Q: Which surface of the target, the Co-chaperone DjlA N-terminal domain-containing protein from Oxalobacteraceae, does this antibody Fv cover? Here are the two starting sequences.

Target: MRTYPSNSHKAICRLLALTMIVDGRLAPQELKALHHSGLLRRLEISEDVFDETAGELCQDLLAGATDLDAGDVELDPELIDRLLGEVDSPLLRLLVLQGMLDIVRADKVIDHRERRLLRRATNAWTAVDESSLTGT

Starting antibody, with HC as the VH chain and LC as the VL chain: VH: EVKLQQSGAELVKPGASVKLSCTASGFTYSLSAFHWVKQRPGQGLEWIGRIAHQPGITKYDPKFQGKATITVDMYSNIAYLRLTSLTSEDTAVYYCGRRDLISRRELWGAGTTVTVSS VL: DIELTQSPSSVPVTLGESVSISCRSSTSFVNRYGRNYLYWFLQRPGQSPQLLIYYASNRQSGVSDRFSGSGSGTDFTLRISRVEAGDFGVYYCLQSYKGLRTFGSGTKLEIK

Predicted starting complex, target first:
């Protein structure tokens, strides 16, 4: 899994792309809405950067697959936490979480893997907020 | 959503070859594996093999080694099953299944009937 | 080579009853992630196979919670609660081992 600079457009796009890929149910129209009128537009992130990042994510997940006979790609919790850690701006975290929620809500059926991804993001980013408030 | 469309019925002579297709429409960013399954009339399901992404990591049931060849065209998102040296034992419905390796969603085509007739 | 034995081969069931279907494998395998690569499929009359359960106990998205899978090692069970008309057909277990997949012989669920 390649490393992106903290709070970069690619770090943000990778989290959104992961949410879409785990969902697997988004229709082409919902994908267009994400590209044209949603979070990407507000952050001035081009569709080309998103598409490139999604392709890179798929390549990295395949390259990291350790069991070629299993057929499925595993998403390790440590990997998810590392990707979440690439976004450390409180404002960007709120925007990314909203984007992830929009993706999940576009599909009326939420599976356990989508729910787990959202829960990890919320827990990780809430814990950082508490540390900031206590002034360590 | 992803949909699977399989090619039409085939009537072929013994000793010939046939190439079946399975077209997936939908996502361009997912990793997938295509599976082929055989079902003879009134019989159970038999797994033939699979191919995972290009350049094509394949696995075959030993029973189908030398009989079946599975390929994929990543640009058109079409999986193929080629069957050679056809006999009456190859008369069956052939199902294509696609599994998304990340989301774990799985879809199956309606099947292609192959009839080998002398 | 894997041998999968399903029992019973056929079971007549009244609507609303519960039923259990058994699958026994000649090979016990759990991967490095603790996964039992055992799957359950339903094939309704004249239809393609439908995946119900993956990794022995995980329901595929969109599958009713009336279906539950259990077991480990070599012995696996599919339970169907409150059987409905759409549940009739042939149930297949499938095991993946070293990249090869083998279907069981099938269990026909039919109306009593």
């Amino acid at each position: 899994m390649r490393t992106y600079p903290s709070n970069s457009h690619k770090a943000i796009c990778r989290l959104l792309a992961l949410t879409m890929i785990v969902d697997g149910r988004l229709a082409p129209q919902e994908l267009k809405a994400l590209h044209h009128s949603g979070l990407l537009r507000r952050l001035e992130i081009s569709e080309d950067v998103f598409d490139e990042t999604a392709g890179e994510l798929c390549q990295d997940l395949l390259a990291g697959a350790t069991d070629l006979d299993a057929g499925d790609v595993e998403l390790d919790p440590e990997l998810i936490d590392r990707l979440l850690g690439e976004v450390d701006s409180p404002l960007l975290r709120l925007l990314v979480l909203q984007g992830m929620l929009d993706i999940v809500r576009a599909d009326k059926v939420i599976d356990h893997r989508e729910r787990r991804l959202l829960r990890r993001a919320t827990n990780a980013w809430t814990a950082v907020d508490e540390s900031s408030l206590t002034g360590t | 959503e992803v949909k699977l469309q399989q090619s039409g019925a085939e009537l072929v002579k013994p000793g010939a070859s046939v190439k079946l297709s399975c077209t997936a429409s939908g996502f361009t960013y997912s990793l997938s594996a295509f599976h082929w399954v055989k079902q003879r009339p009134g019989q159970g399901l038999e797994w033939i093999g699979r191919i995972a992404h290009q350049p094509g990591i394949t696995k075959y049931d030993p029973k189908f080694q030398g009989k079946a060849t599975i390929t994929v065209d990543m640009y058109s998102n079409i999986a193929y099953l080629r069957l050679t040296s056809l006999t009456s034992e190859d008369t069956a419905v052939y199902y294509c299944g696609r599994r998304d390796l990340i989301s774990r969603r799985e879809l199956w085509g309606a099947g292609t009937t192959v009839t080998v007739s002398s | 080579d894997i041998e999968l034995t399903q029992s019973p081969s056929s079971v007549p069931v009244t609507l609303g009853e519960s039923v259990s279907i058994s699958c026994r494998s000649s090979t016990s395998f759990v991967n490095r992630y603790g996964r039992n690569y055992l799957y359950w499929f339903l094939q309704r009359p004249g239809q393609s196979p439908q995946l119900l359960i993956y990794y022995a106990s995980n329901r595929q998205s969109g599958v009713s919670d009336r279906f539950s899978g259990s077991g480990s090692g070599t012995d696996f069970t599919l339970r169907i609660s409150r059987v409905e008309a759409g549940d009739f057909g042939v149930y297949y277990c499938l095991q993946s081992y070293k990249g090869l997949r083998t279907f069981g012989s099938g269990t026909k669920l039919e109306i009593k």

A: Residues are numbered sequentially along each chain as shown, not by an antibody scheme. The modelled site on the target joins two kinds of surface. One is greasy and mostly helical, with I21, A54, C58, L61 and L62, plus V73 and L75 from a nearby loop. The other is an acidic stretch with D67, D69, D72 and E74. Target residues R25 and R113 add positive charge at the edges.

In the starting design, HC Y29, L31 and I102 pack against the greasy part, while HC R99 and R104 and LC R35 form salt bridges with the acids. LC Y55 also reaches D72. Both the structures and the effects on binding are computed, taken from a structure prediction model and its rating of the interface; nothing here is measured.

Q: Take HC R104V first, in CDR-H3. How does that candidate compare with the working design, which for now is the starting one?

A: It is predicted to bind more weakly, so R104 stays. R104 forms salt bridges with target D72 and E74 and packs on D72 and R113, whereas V104 is not placed with any confidence. The likely reason is charge: valine cannot pair with acids. R104 does sit near the like-charged R113, but that seems a smaller matter.

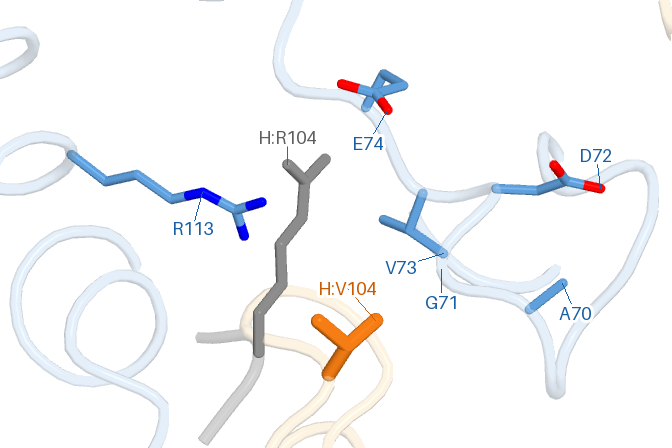
HC R104V beside target residues D72, V73, E74 and R113, with the old side chain in gray, the new one in orange and the target in blue. The close-ups each come from a single predicted structure, whose polar contacts are dashed; the text counts only contacts that most of the models share.

Q: What about HC S30H, in CDR-H1?

A: This candidate is a poorer predicted binder, and S30 is kept. S30 only grazes target C58, while H30 packs against it. LC R32 and Y33 also pick up contacts with target D76. The contacts therefore look richer, and they don't explain the result.

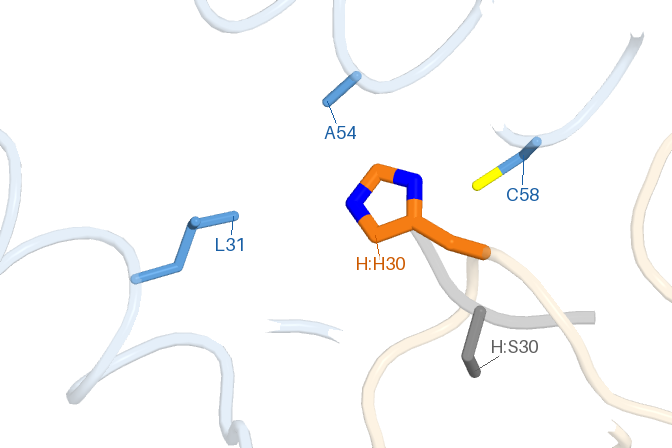
HC S30H near target residues L31, A54 and C58.

Q: Next is a triple candidate: HC Y29D in CDR-H1 with LC S96R and LC G99Q in CDR-L3.

A: Together they are predicted to impair binding by a large margin, and none is carried forward. Y29 packs on target D51 and A54 and hydrogen-bonds to D51; LC S96 and G99 merely brush D69. None of the replacements is placed confidently. Putting an acid near D51 in place of an aromatic ring probably hurts, but the three mutations arrive together, so the share of each is unknown.

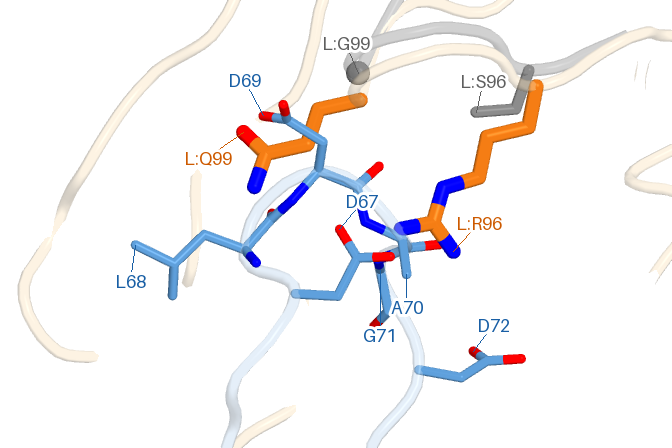
LC S96R and G99Q laid onto the earlier design's pose, near target residues D67, D69, A70 and D72.

Q: In CDR-L1, how does LC Y33K do?

A: It is predicted to improve binding, so K33 joins the working design. Y33 packs on target E74, and K33 has no steady contact of its own. Elsewhere, HC T28 gains a backbone-to-backbone hydrogen bond with L26 and HC L31 packs on V73, while LC R32 lets go of T66. A positive charge near an acidic surface may help even without a fixed partner, though that is only an inference.

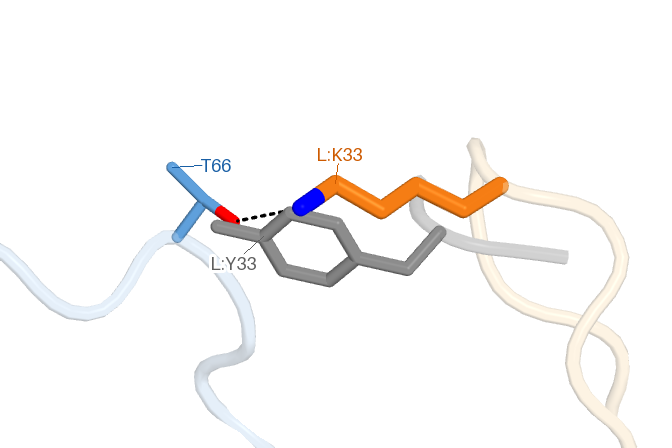
LC Y33K near target residue T66, with the old binder laid onto the new pose.

Q: And LC Y97N, in CDR-L3?

A: Predicted binding is about the same, and the working design keeps Y97. Neither the tyrosine nor the asparagine holds a steady contact with the target, which fits the lack of change.

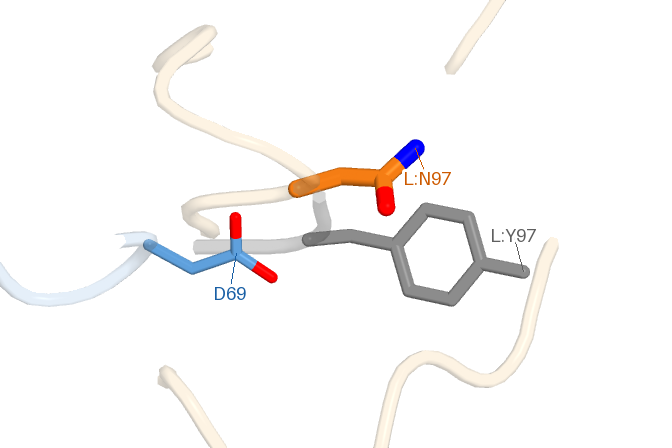
LC Y97N near target residue D69.

Q: Now HC T28Q, in CDR-H1.

A: The model sees practically no difference in binding, and T28 remains. That is surprising from the contacts: T28 hydrogen-bonds to L26 through both its backbone and its side chain and packs on target L31, while Q28 has no steady contact. On this evidence, those T28 contacts look dispensable.

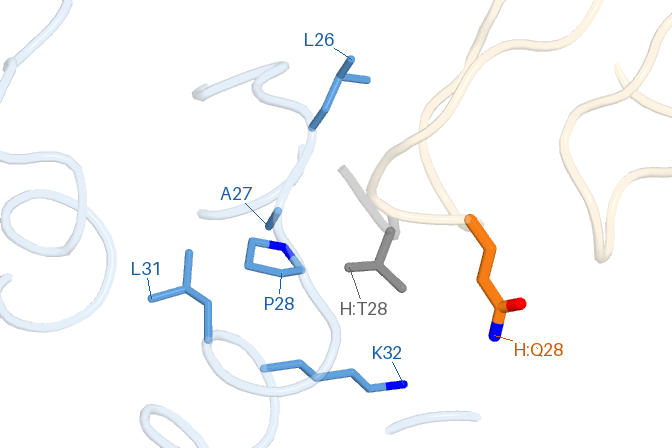
HC T28Q near target residues L26, A27, P28 and L31.

Q: What does HC I102V do, in CDR-H3?

A: It is predicted to bind about as well as the working design, which keeps I102. Both side chains pack on target I21, V22, V73 and L75. The backbone hydrogen bond from residue 102 to R113 disappears, as does the one between HC T28 and L26, while HC R105 gains packing on G24. Valine is slightly smaller but still greasy and similarly branched, which probably lets it fill the same place.

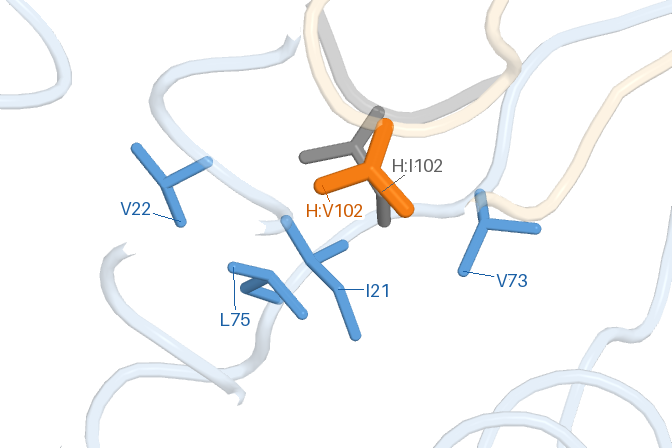
HC I102V against target residues I21, V22, V73 and L75.

Q: How about LC Y55R, in CDR-L2?

A: The candidate is predicted to bind more weakly, so Y55 stays. Y55 packs on target D72 and hydrogen-bonds to it. R55 gives that up for a salt bridge with E74, and LC K33 gains one with D67. The added charge pairs apparently don't make up for losing the tyrosine's contact with D72.

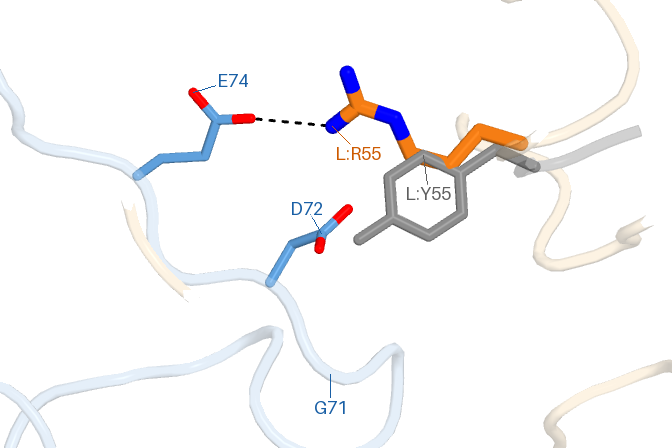
LC Y55R near target residues G71, D72 and E74.

Q: Back in CDR-H3, what happens with HC S103T?

A: Here the candidate is a better predicted binder, and T103 is carried forward. S103 only skims target V22 and R113, whereas T103 makes a hydrogen bond to R113 from its backbone. HC T28 gains packing on A27, and HC Y29 loses its packing on D51. Since the new bond comes from the backbone, the threonine side chain can only be helping indirectly, perhaps by favoring a slightly different loop shape.

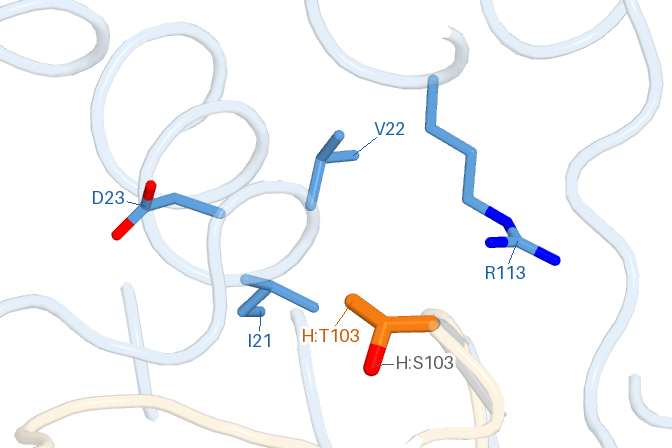
HC S103T near target residues I21, V22, D23 and R113.

Q: Then HC I102R, one position earlier in the same loop?

A: Predicted binding is far weaker, and I102 is retained. The isoleucine packs on target I21, V22, V73 and L75, but R102 has no reliable placement. A charged side chain is a poor match for such greasy surroundings, which probably accounts for much of the loss.

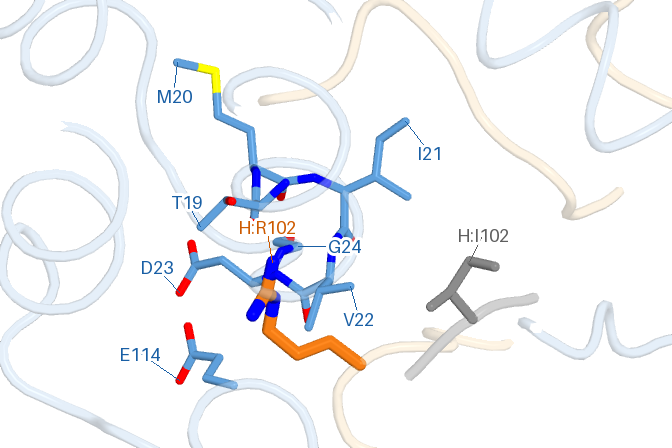
HC I102R laid onto the earlier design's pose, near target residues M20, I21, V22 and D23.

Q: LC S96N is a single mutation in CDR-L3. Where does it land?

A: It is predicted to bind more tightly, and N96 enters the working design. S96 barely meets target D69 and A70. The N96 side chain hydrogen-bonds to the backbone of both and packs on A70. HC R50 and K59 also form salt bridges with D69, and LC Y55 bonds to the backbone of D72, while HC T28 loses its packing on A27. A longer, uncharged polar side chain seems able to use the exposed backbone here.

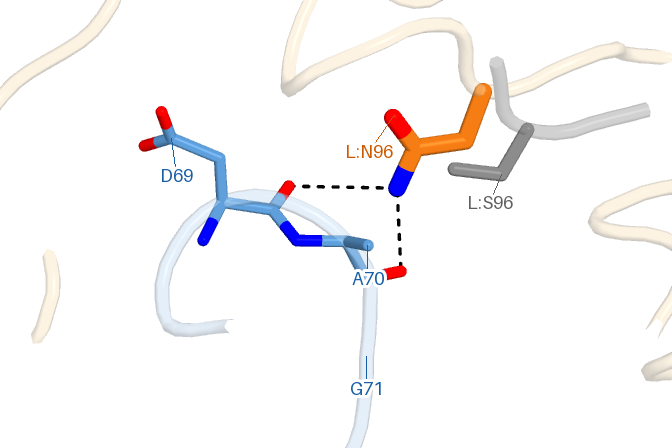
LC S96N near target residues D69, A70 and G71.

Q: HC position 28 comes up again, this time as T28N.

A: This one is predicted to impair binding severely, so the threonine stays. T28 hydrogen-bonds to L26 and packs on target P28 and L31; N28 only grazes L26 and L31. HC V2 and R105 lose packing on R25, and HC Y29 loses M20. Those losses fit a weaker interface, but T28Q also gives up the direct contacts, at no predicted cost in an earlier working design. The contacts at position 28 alone therefore can't explain the drop.

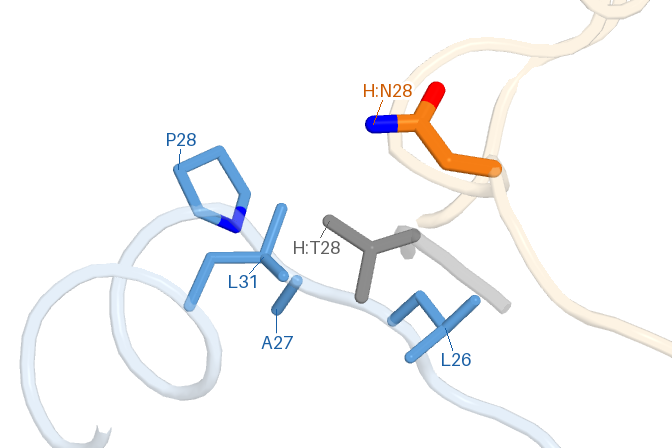
HC T28N near target residues L26, A27, P28 and L31.

Q: Another triple: HC I57T in CDR-H2, with LC N31D and LC R32T in CDR-L1.

A: The set is predicted to improve binding, and all three mutations are carried forward. I57 barely meets target L68, and T57 has no steady contact; position 32 has none before or after. D31 even sits close to D67, a like charge that should not help by itself. The one new contact is HC H53 packing on C58. The contacts do not show which mutation matters, or why.

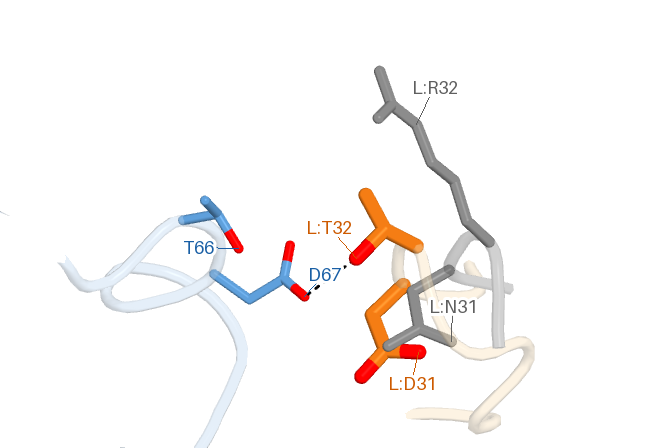
LC N31D and R32T near target residues T66 and D67.

Q: What of HC L101I in CDR-H3, combined with LC K33Y in CDR-L1 and LC Y55E in CDR-L2?

A: That combination is a much poorer predicted binder, and the working design is unchanged. L101 packs on target D72 and V73 and shares a backbone hydrogen bond with V73. Y55 bonds to D72, and K33 lies near E74. None of the new residues is confidently placed. Setting E55 against acidic D72 invites repulsion, but the loss can't be assigned to any one mutation.

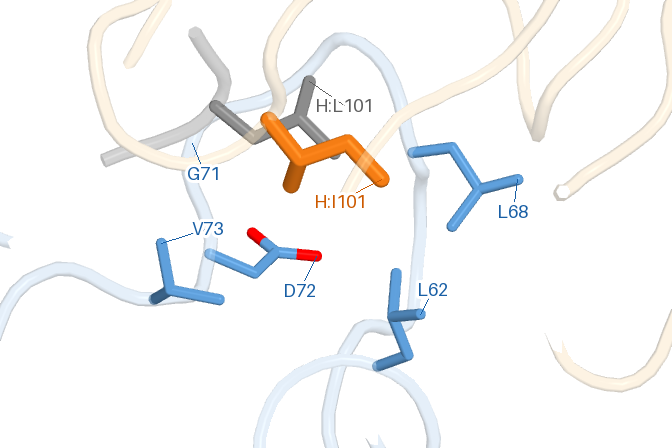
HC L101I near target residues L62, G71, D72 and V73.

Q: And HC I102L, which keeps the side chain greasy?

A: Even so, it is predicted to bind far more weakly, and I102 holds its place. L102 still packs on target I21, V73 and L75 but loses V22 and the backbone bond to R113, which T103 now makes instead. HC V2 also drops R25. Leucine branches differently from isoleucine and valine, so shape may matter here as well as greasiness, though the lost contacts look modest for so large a fall.

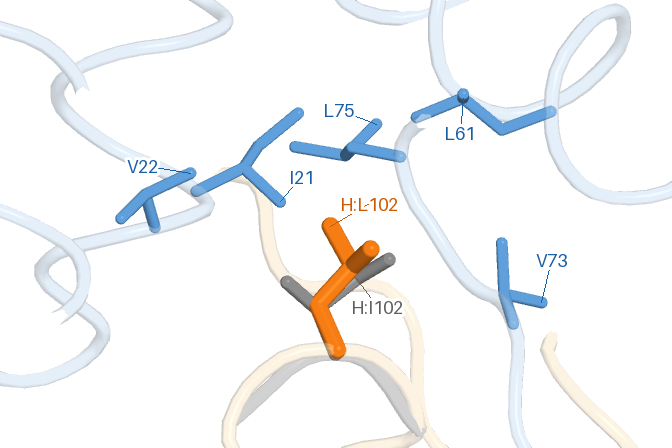
HC I102L against target residues I21, V22, V73 and L75.

Q: Consider HC F27I and L31S in CDR-H1 together with HC D100Q in CDR-H3.

A: Predicted binding drops sharply, and none of the three is kept. F27 packs on target R25, L31 packs on C58, L61, L62 and V73, and D100 only skims its neighbors. No replacement has a dependable position. Swapping L31 for a small polar serine probably costs greasy contact, but the mutations aren't separated.

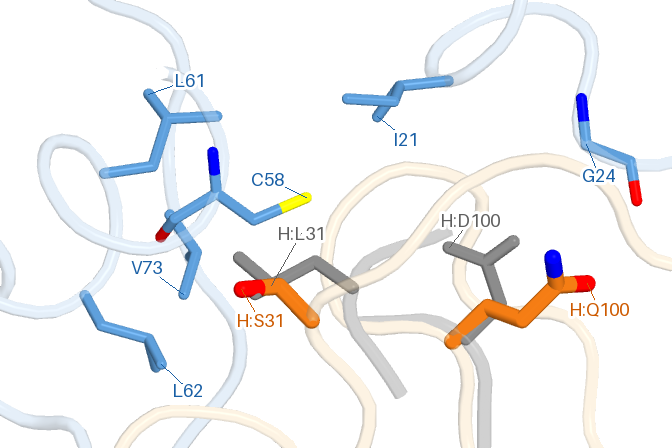
HC L31S and D100Q laid onto the earlier design's pose, near target residues I21, G24, C58, L61 and L62.

Q: So which design comes out on top?

A: The working design that carries HC I57T and S103T with LC N31D, R32T, Y33K and S96N. It is predicted to bind far more tightly than the starting antibody.

Final antibody, HC then LC: VH: EVKLQQSGAELVKPGASVKLSCTASGFTYSLSAFHWVKQRPGQGLEWIGRIAHQPGTTKYDPKFQGKATITVDMYSNIAYLRLTSLTSEDTAVYYCGRRDLITRRELWGAGTTVTVSS VL: DIELTQSPSSVPVTLGESVSISCRSSTSFVDTKGRNYLYWFLQRPGQSPQLLIYYASNRQSGVSDRFSGSGSGTDFTLRISRVEAGDFGVYYCLQNYKGLRTFGSGTKLEIK

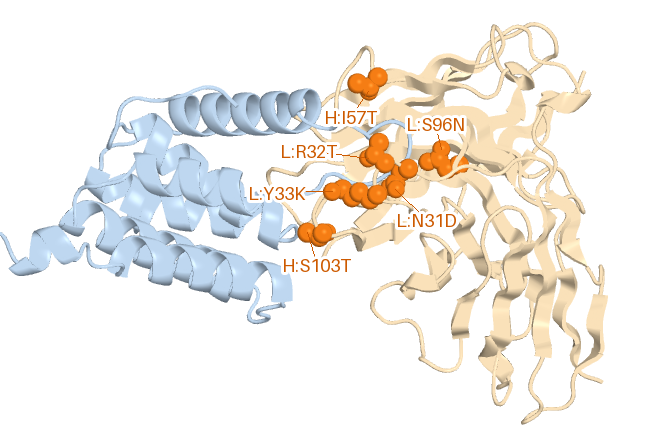
The whole final complex, with the target in pale blue, the binder in pale orange and the side chains that differ from the start as orange spheres.

Q: What, then, does this target want from a binder?

A: The predictions favor a greasy center with positive and polar groups around it. HC 102 wants isoleucine or valine against target I21, V22, V73 and L75; arginine and leucine both fare far worse. HC Y29 and L31 also fill greasy ground, and replacing them goes badly, though only in combinations.

Facing the acids, HC 104 favors arginine, for D72 and E74. LC 33 favors lysine over tyrosine, and LC 55 favors tyrosine, which bonds to D72, over arginine. LC 96 does well with asparagine, which reaches the backbone of D69 and A70. HC 103 prefers threonine to serine, for reasons the contacts only partly show.

What to avoid is charge in the greasy center and the loss of positive charge at HC 104. New acids facing target acids are a doubtful choice: they appear in two failing combinations, yet LC D31 sits near D67 in a successful one. HC 28 also calls for care, since glutamine is tolerated and asparagine is not. Finally, extra contacts are no guarantee, as HC S30H shows.